The starting design was a nanobody of 118 residues, modelled against the 50S ribosomal protein L29 from Bacillota.

Target sequence: MGGYESMKMSDLEQKLQQLREELEELEEERTIVLGQTGLHLPGSTVKKYEAEINHIKKQIETVENLLNEKGSN

Starting nanobody: EVQLQASGGGLVQPGGSLRLSCAASGISFVINIMSWYRQAPGKQREVVATITSRGLEIYQDSVEGRFTISRDMAKNTVYLQMNSLKPEDTAVYFCNAVTFGGGTRRYWGQGTQVTVSS

A model of the two together, with the target as the first chain:
């Protein structure tokens, strides 16, 4: 959970933007690394990218749900 | 001005070792990906090894087990330790950096010659 439940809305909004930026960068890194032809890409490397991307997406979902619950008008 | 300065090339005998360095300056963003490429005469430039700011290291099959890529985040420097060198490793080696901050940008250094010959 990352301790998000105790954060006030402005801190949650800032964290959400930070997580979205981190996700964008991780997806761009994955695209560039996986696009380099000739490198040996172990299956564990592919799975590591997927796990990290999914972890960030889950955190984003958690923060979005908390913002909705706190009544962001 | 952004500069990538590669050094450490030279002439070595088969089975020898060299350590390449590439220092990046003038970059205000985190360098997300650093790579070594090489180009032999008459051949296309090819990626040899890649390291990311998250610590992922990836190698071309022909160098895996012989070459090690590493970086010093504080100095914005990437290294290539090349062991068990073979004549087919002879090439100009180039470093490359990619930054994501402020939009994805790719930077190239000037090459350093590696020659493996008796």
């Amino acid at each position: 959970m990352g301790g998000y439940e105790s954060m006030k809305m402005s801190d949650l909004e800032q964290k959400l933007q930070q997580l979205r930026e981190e996700l964008e960068e991780l997806e761009e890194e994955r695209t560039i690394v996986l696009g380099q032809t000739g490198l040996h890409l172990p299956g564990s490397t592919v799975k590591k990218y997927e796990a990290e991307i999914n972890h960030i997406k889950k955190q984003i979902e958690t923060v979005e749900n908390l913002l909705n619950e706190k009544g962001s008008n | 001005e952004v500069q990538l300065q590669a050094s450490g090339g030279g002439l070595v005998q088969p089975g020898g070792s060299l350590r390449l360095s590439c220092a990046a300056s003038g970059i205000s963003f985190v360098i997300n990906i650093m790579s070594w490429y090489r180009q032999a005469p008459g051949k296309q430039r090819e990626v040899v090894a890649t390291i990311t700011s998250r610590g992922l290291e990836i190698y071309q099959d022909s160098v895996e087990g012989r070459f090690t890529i590493s970086r010093d985040m504080a100095k914005n420097t990437v290294y290539l330790q090349m062991n068990s060198l073979k004549p087919e490793d002879t090439a100009v080696y180039f470093c490359n950096a990619v930054t994501f901050g402020g939009g994805t940008r790719r930077y190239w250094g000037q090459g350093t010659q590696v020659t493996v010959s008796s």

Residues are numbered sequentially along each chain, without an antibody numbering scheme. All structures and binding outcomes were computational estimates, and none was measured.

The nanobody lay across two target helices and their connecting loop. On the glutamate-rich first helix, binder F100 of CDR3 rested against E25, E28, E29 and I32, with I33 of CDR1 alongside. Binder T104 hydrogen-bonded to target E28, and T52 to E29. CDR2 reached the second helix, where binder R54 formed a salt bridge with E52 and L56 met T45 and Y49. At the target loop, binder S35 and T50 hydrogen-bonded to Q36 and D61 to H40, while V47 and I58 covered L39.

Each candidate was built from and compared with the template, the best design up to that point.

## Candidate 1

Under S35->M, T52->L and F100->H, predicted binding was far worse. Binder positions 35 and 52 traded hydrogen bonds to target Q36 and E29 for nonpolar contact, and H100 retained only target I32. The nanobody shifted, also breaking its T50 bond to Q36. Losing these polar anchors may have contributed.

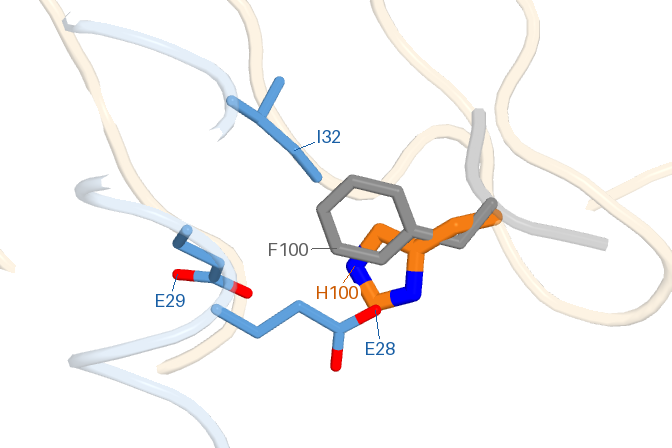
F100->H near target E28, E29 and I32, with the old binder overlaid on the new pose (old side chain gray, new orange, target residues blue). Each close-up shows one of several predicted models, with close polar atoms joined by dashes; the description keeps to bonds found in a majority of the models.

## Candidate 2

The predicted outcome of R54->P, Y59->R and F100->G was a large loss. No reliable placement emerged. Proline could not supply the salt bridge to target E52, nor glycine the ring that covered the first helix, but their separate costs were unknown.

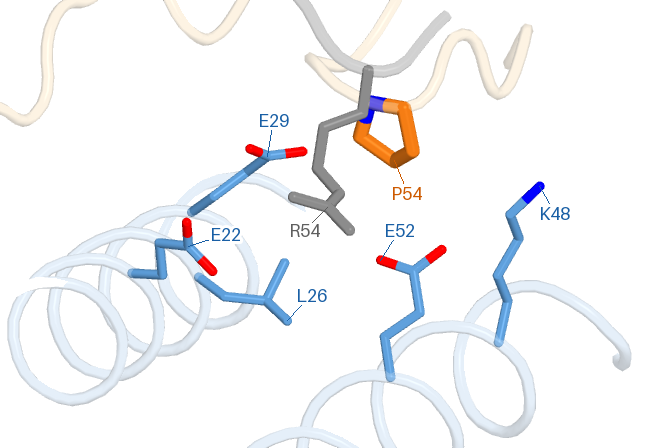
R54->P with target E22, L26 and E52.

## Candidate 3

With L56->Y and G101->K, the modelled hold on the target tightened. Binder Y56 kept target T45 and Y49, added K48 and hydrogen-bonded to E52, while binder E64 gained a bond to target H40. K101 made no consistent contact, so tyrosine was the likelier contributor, though it was not tested alone. This candidate became the template.

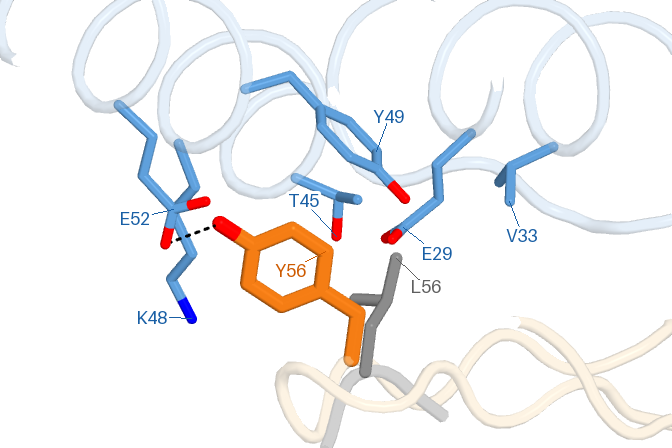
L56->Y among target T45, K48, Y49 and E52.

## Candidate 4

When the binder carried R54->V, its predicted affinity fell. In the template, this CDR2 arginine bridged target E22 and E52 and lay against L26, whereas valine only grazed E29. The site appeared to need a long, positively charged side chain.

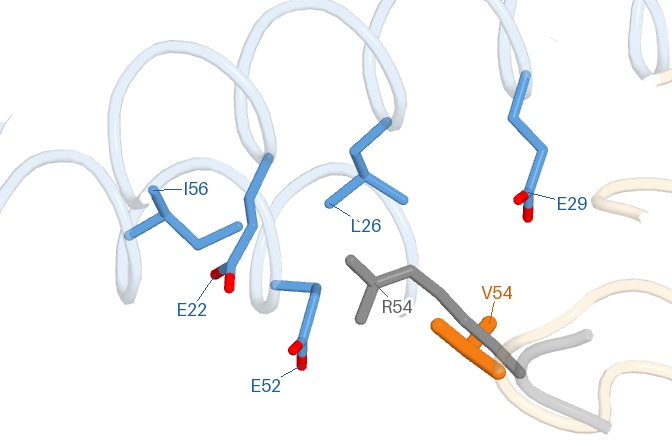
R54->V with target E22, L26, E29 and E52.

## Candidate 5

Under Y56->G and F100->G, computed binding was much weaker. Neither glycine kept the contacts of the ring it replaced. The nanobody moved, gaining a salt bridge from K101 to target E24 but losing its hydrogen bonds to target H40. Removing support from both helices probably unsettled the loop contacts.

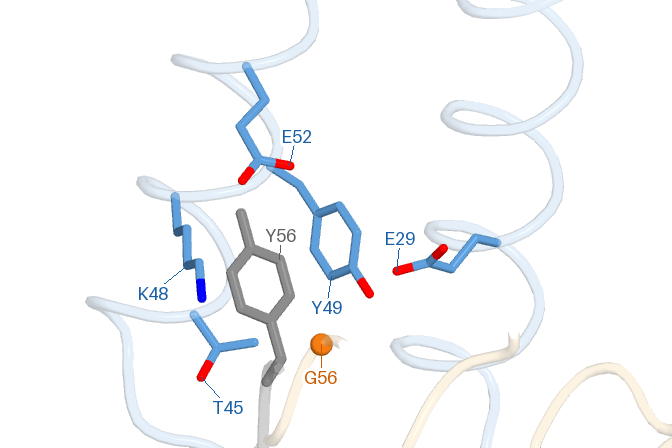
Y56->G beside target T45, K48, Y49 and E52.

## Candidate 6

The outcome of F100->Y was a steep drop in predicted engagement. Tyrosine touched the same target residues, E25, E28, E29 and I32, and only the bond from binder E64 to target H40 disappeared. The contacts did not explain so large a penalty for one added hydroxyl.

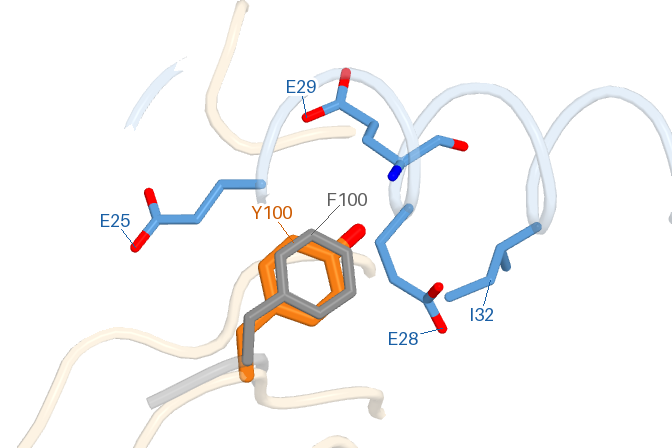
F100->Y against target E25, E28, E29 and I32.

## Candidate 7

With T52->Y, S53->L and Y59->R, the modelled hold was far looser. The complex could not be placed with confidence. Binder T52 had hydrogen-bonded to target E29, with S53 close by, so larger residues may have crowded that helix. Position 59, whose backbone had bonded to target H40, could also have mattered.

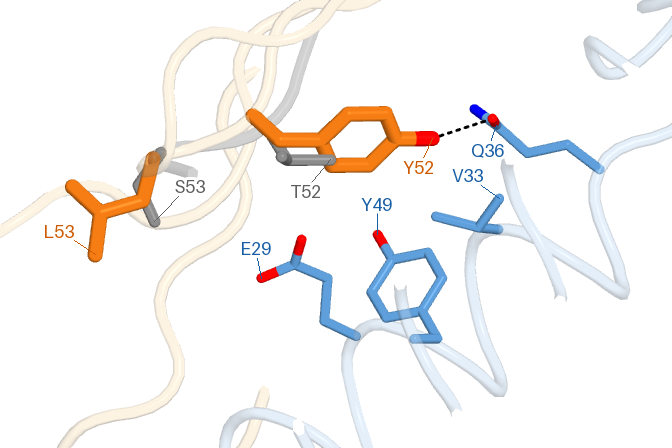
T52->Y and S53->L near target E29, V33 and Y49.

## Candidate 8

When the binder carried Y56->R, I58->L and T104->I, its predicted affinity held roughly steady. R56 formed salt bridges with target E29 and E52 and a hydrogen bond to Y49. However, L58 lost target L39, and I104 touched target E28 without threonine's hydrogen bond. Gains and losses may have cancelled, and the template was retained.

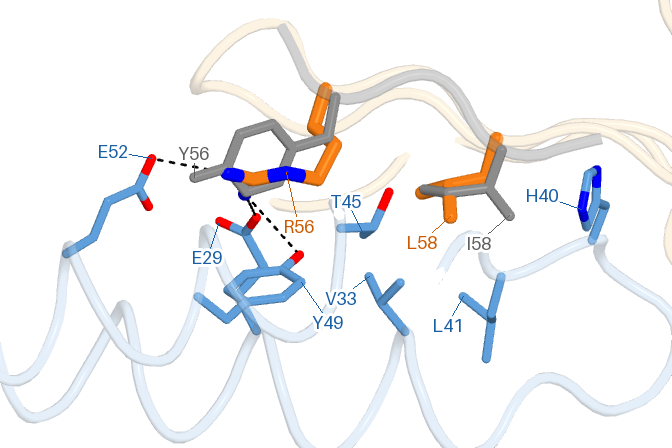
Y56->R and I58->L with target E29, L41, Y49 and E52.

## Candidate 9

Under S53->G and F100->S, predicted binding was far poorer. Binder position 53 only brushed target E29 before and after, while S100 kept E28 alone of the ring's former partners. The lost nonpolar cover was the more plausible cause.

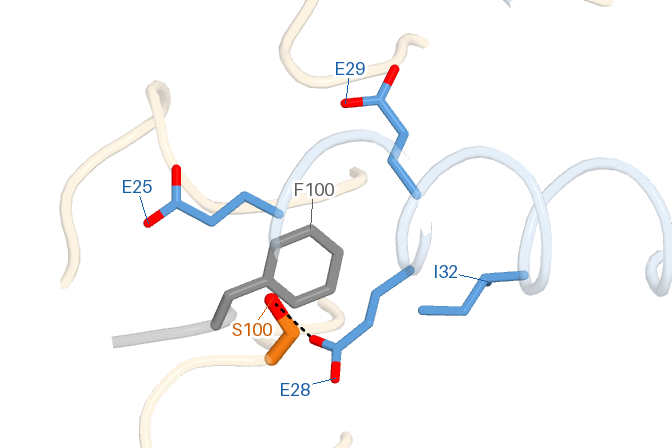
F100->S beside target E25, E28, E29 and I32.

## Candidate 10

The computed outcome of F100->L was an improvement. Leucine stayed against target E25, E28 and E29 but gave up I32, and binder I33 gained target V33. Binder T52 lost its hydrogen bond to target E29, and R54 its bridge to E22, so the contacts did not clearly account for the gain. Glutamate has nonpolar carbons beneath its charged tip, and leucine may have fitted these better than a flat ring. This candidate became the template.

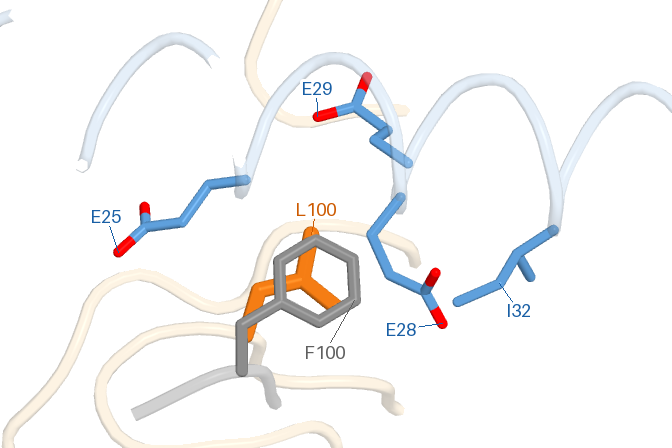
F100->L against target E25, E28, E29 and I32.

## Candidate 11

With R54->E, Y56->W and L100->F, the predicted hold loosened. Binder E54 forfeited the salt bridge to target E52 and brought a negative charge close to target E29, where repulsion was likely. W56 touched target E52 without hydrogen-bonding to it, and F100 reversed the previous favorable substitution.

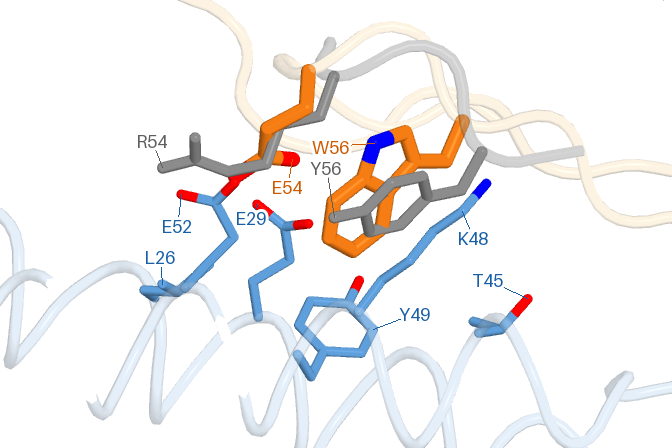
Y56->W and R54->E near target E29, K48, Y49 and E52.

## Candidate 12

When the binder carried R54->S, Y56->R and L100->E, its expected affinity fell sharply. No dependable binding arrangement was found. R56 had been tolerated in candidate 8, which pointed toward the other substitutions: serine removed the salt bridge to target E52, and E100 put an acid where leucine had faced target glutamates.

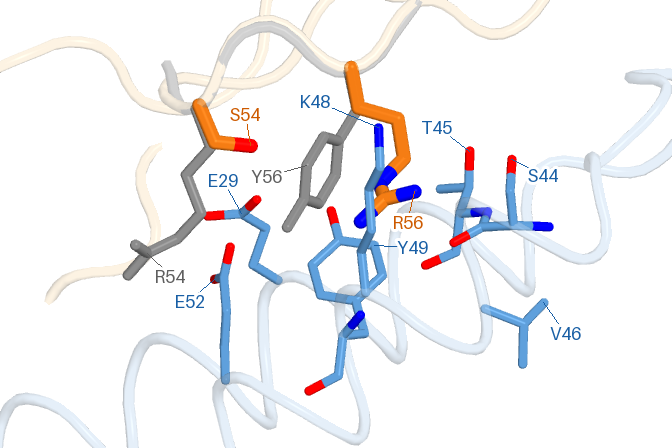
Y56->R and R54->S near target E29, Y49 and E52, with the variant overlaid on the earlier design's pose.

## Candidate 13

Under S35->T, T52->S and T104->S, modelled binding was worse. Every hydroxyl was preserved, yet binder position 35 lost its hydrogen bond to target Q36, position 104 its bond to E28, and position 52 most of its contact with E29. These small residues seemed to depend on exact shape as well as chemistry.

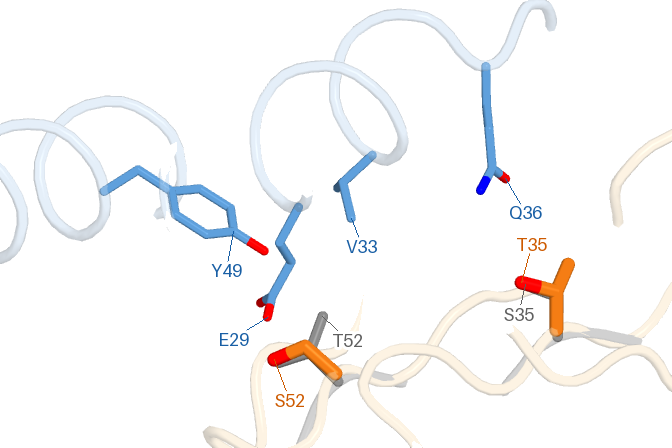
T52->S and S35->T near target E29 and Q36.

## Candidate 14

The predicted outcome of S35->F, Y56->F and L100->R was a severe loss. The nanobody found no convincing position. The phenylalanines lacked the hydroxyls that had bonded to target Q36 and E52. R100 offered a charge complementary to the target glutamates, but that did not rescue the combination.

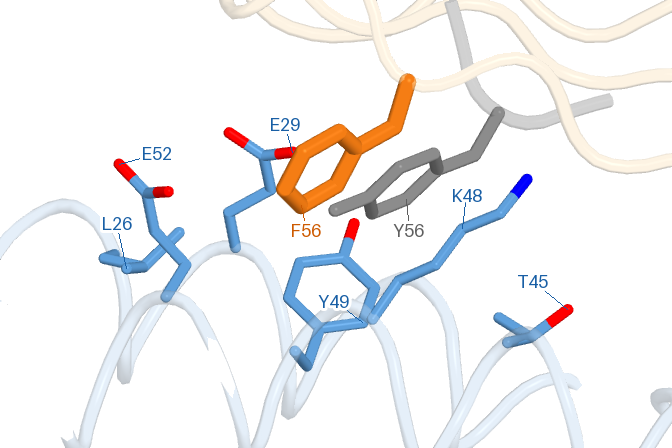
Y56->F beside target K48, Y49 and E52.

## Candidate 15

With R54->N, L100->H and T104->N, the computed hold was much looser. Binder N54 reduced the salt bridge with target E52 to a hydrogen bond. H100 bonded to target E29 but left E25 and E28, and N104 exchanged the E28 bond for contact with target I32. New hydrogen bonds apparently could not replace the lost charge pairing and nonpolar cover.

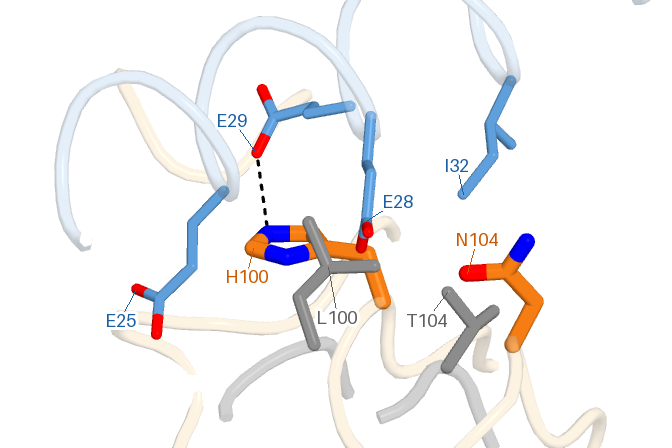
L100->H and T104->N near target E25, E28, E29 and I32.

## Candidate 16

When the binder carried E57->A and L100->F, its predicted affinity declined. Binder position 57 made no lasting contact in either form. F100 regained target I32, and the polar contacts lost in candidate 10 returned, while binder I33 lost target V33. This mirror image of that candidate supported the preference for leucine.

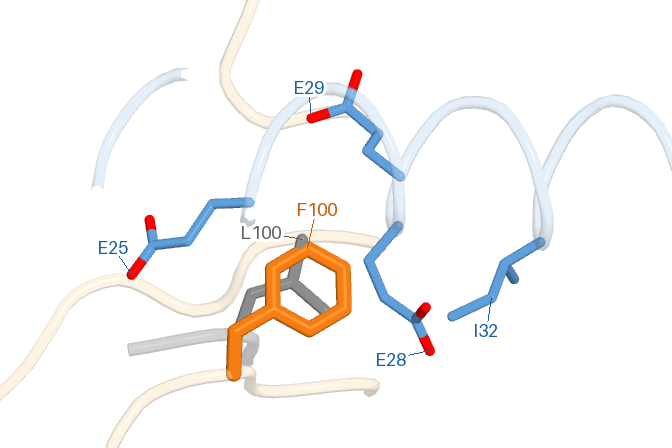
L100->F against target E25, E28, E29 and I32.

## Candidate 17

Under R54->K and L100->Y, predicted binding was far worse. Binder K54 still touched target L26 but no longer bridged E52, despite its positive charge. Y100 added a hydrogen bond to target E29, and K101 a salt bridge to E25, without making up the loss. Tyrosine had already been costly in candidate 6, so the share due to lysine was uncertain.

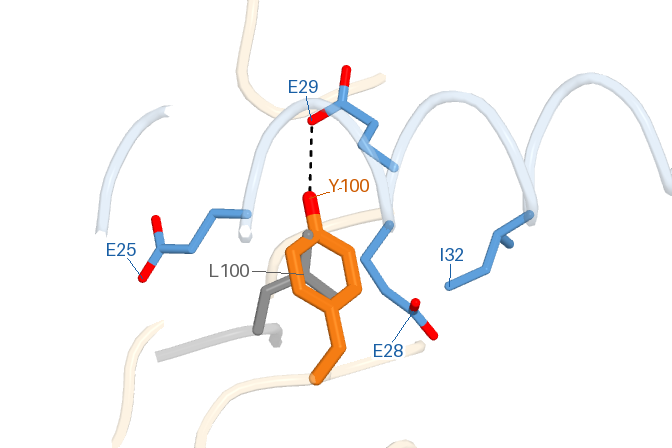
L100->Y against target E25, E28, E29 and I32.

## Candidate 18

The modelled outcome of Y56->T, E57->I and I58->L was an improvement. Binder T56 lost the bond to target E52 and only skimmed the second helix, while I57 made no persistent contact. L58 exchanged target V33 for T45, keeping L39 and L41, and binder R54 recovered its bridge to target E22. Repacking, or removing an acid near an acidic target, may have helped, but no substitution was isolated. This candidate became the template.

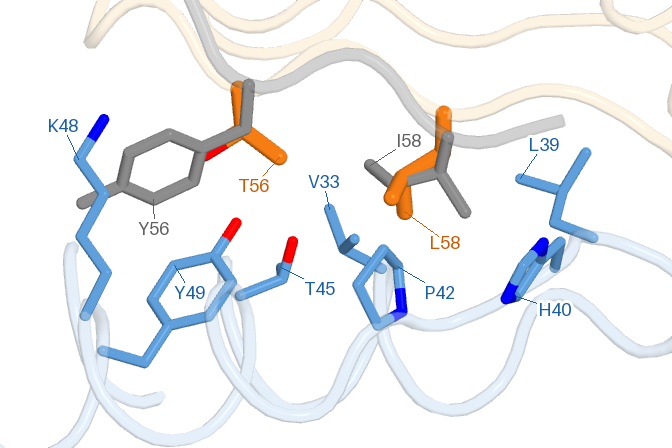
I58->L and Y56->T near target V33, L39, T45 and Y49.

## Candidate 19

With K101->R and R106->W, the predicted hold was neither tighter nor looser. Binder R101 formed a salt bridge with target E25 and W106 settled against target I32, where their predecessors had made only glancing contact. These additions may have been too exposed to matter, and the template was retained.

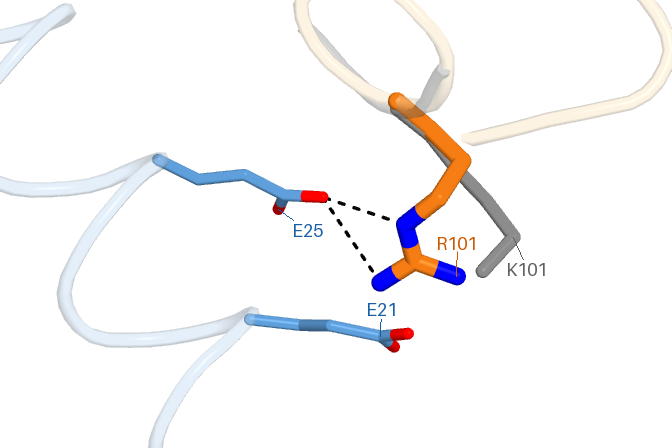
K101->R near target E21 and E25.

## The final design

Candidate 18 was the best overall, with a confidently modelled interface and far better predicted binding than the starting design. It carried L56->T, E57->I, I58->L, F100->L and G101->K.

Final nanobody: EVQLQASGGGLVQPGGSLRLSCAASGISFVINIMSWYRQAPGKQREVVATITSRGTILYQDSVEGRFTISRDMAKNTVYLQMNSLKPEDTAVYFCNAVTLKGGTRRYWGQGTQVTVSS

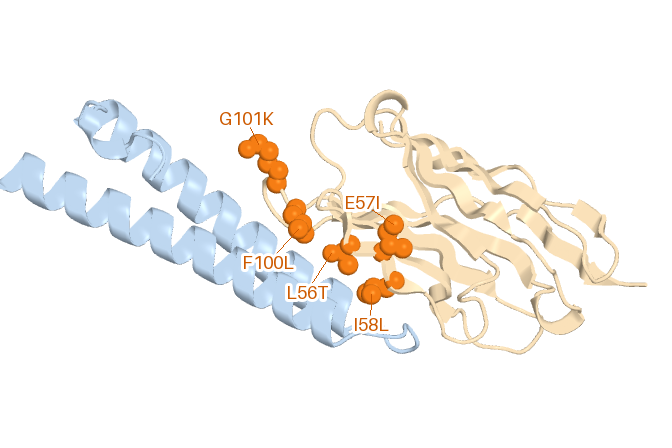
The final complex, with the target pale blue, the binder pale orange and side chains that differ from the start as orange spheres.

The predictions favored arginine at binder position 54, spanning target E22 and E52 across L26. At position 100 they favored a medium-sized hydrophobic residue against target E25, E28 and E29. Leucine outperformed phenylalanine, and tyrosine was strongly disfavored. Small, polar or charged replacements there appeared only in poorly performing combinations.

Small hydroxyl-bearing residues were favored elsewhere: binder S35 and T50 for target Q36, T52 against E29, and T104 for E28. Nonpolar binder residues completed the surface, with I33 on target I32 and V33, V47 on L39, and L58 on L39, L41 and T45. Target H40 was held by binder D61, E64 and the backbone of Y59. Position 56 was more permissive, accepting tyrosine, arginine or threonine in suitable combinations.

The predictions argued against replacing binder R54, placing acids opposite the target's glutamates, enlarging positions 35 and 52, or stripping contacting side chains to glycine. They favored a close fit at these core positions over simply adding contacts.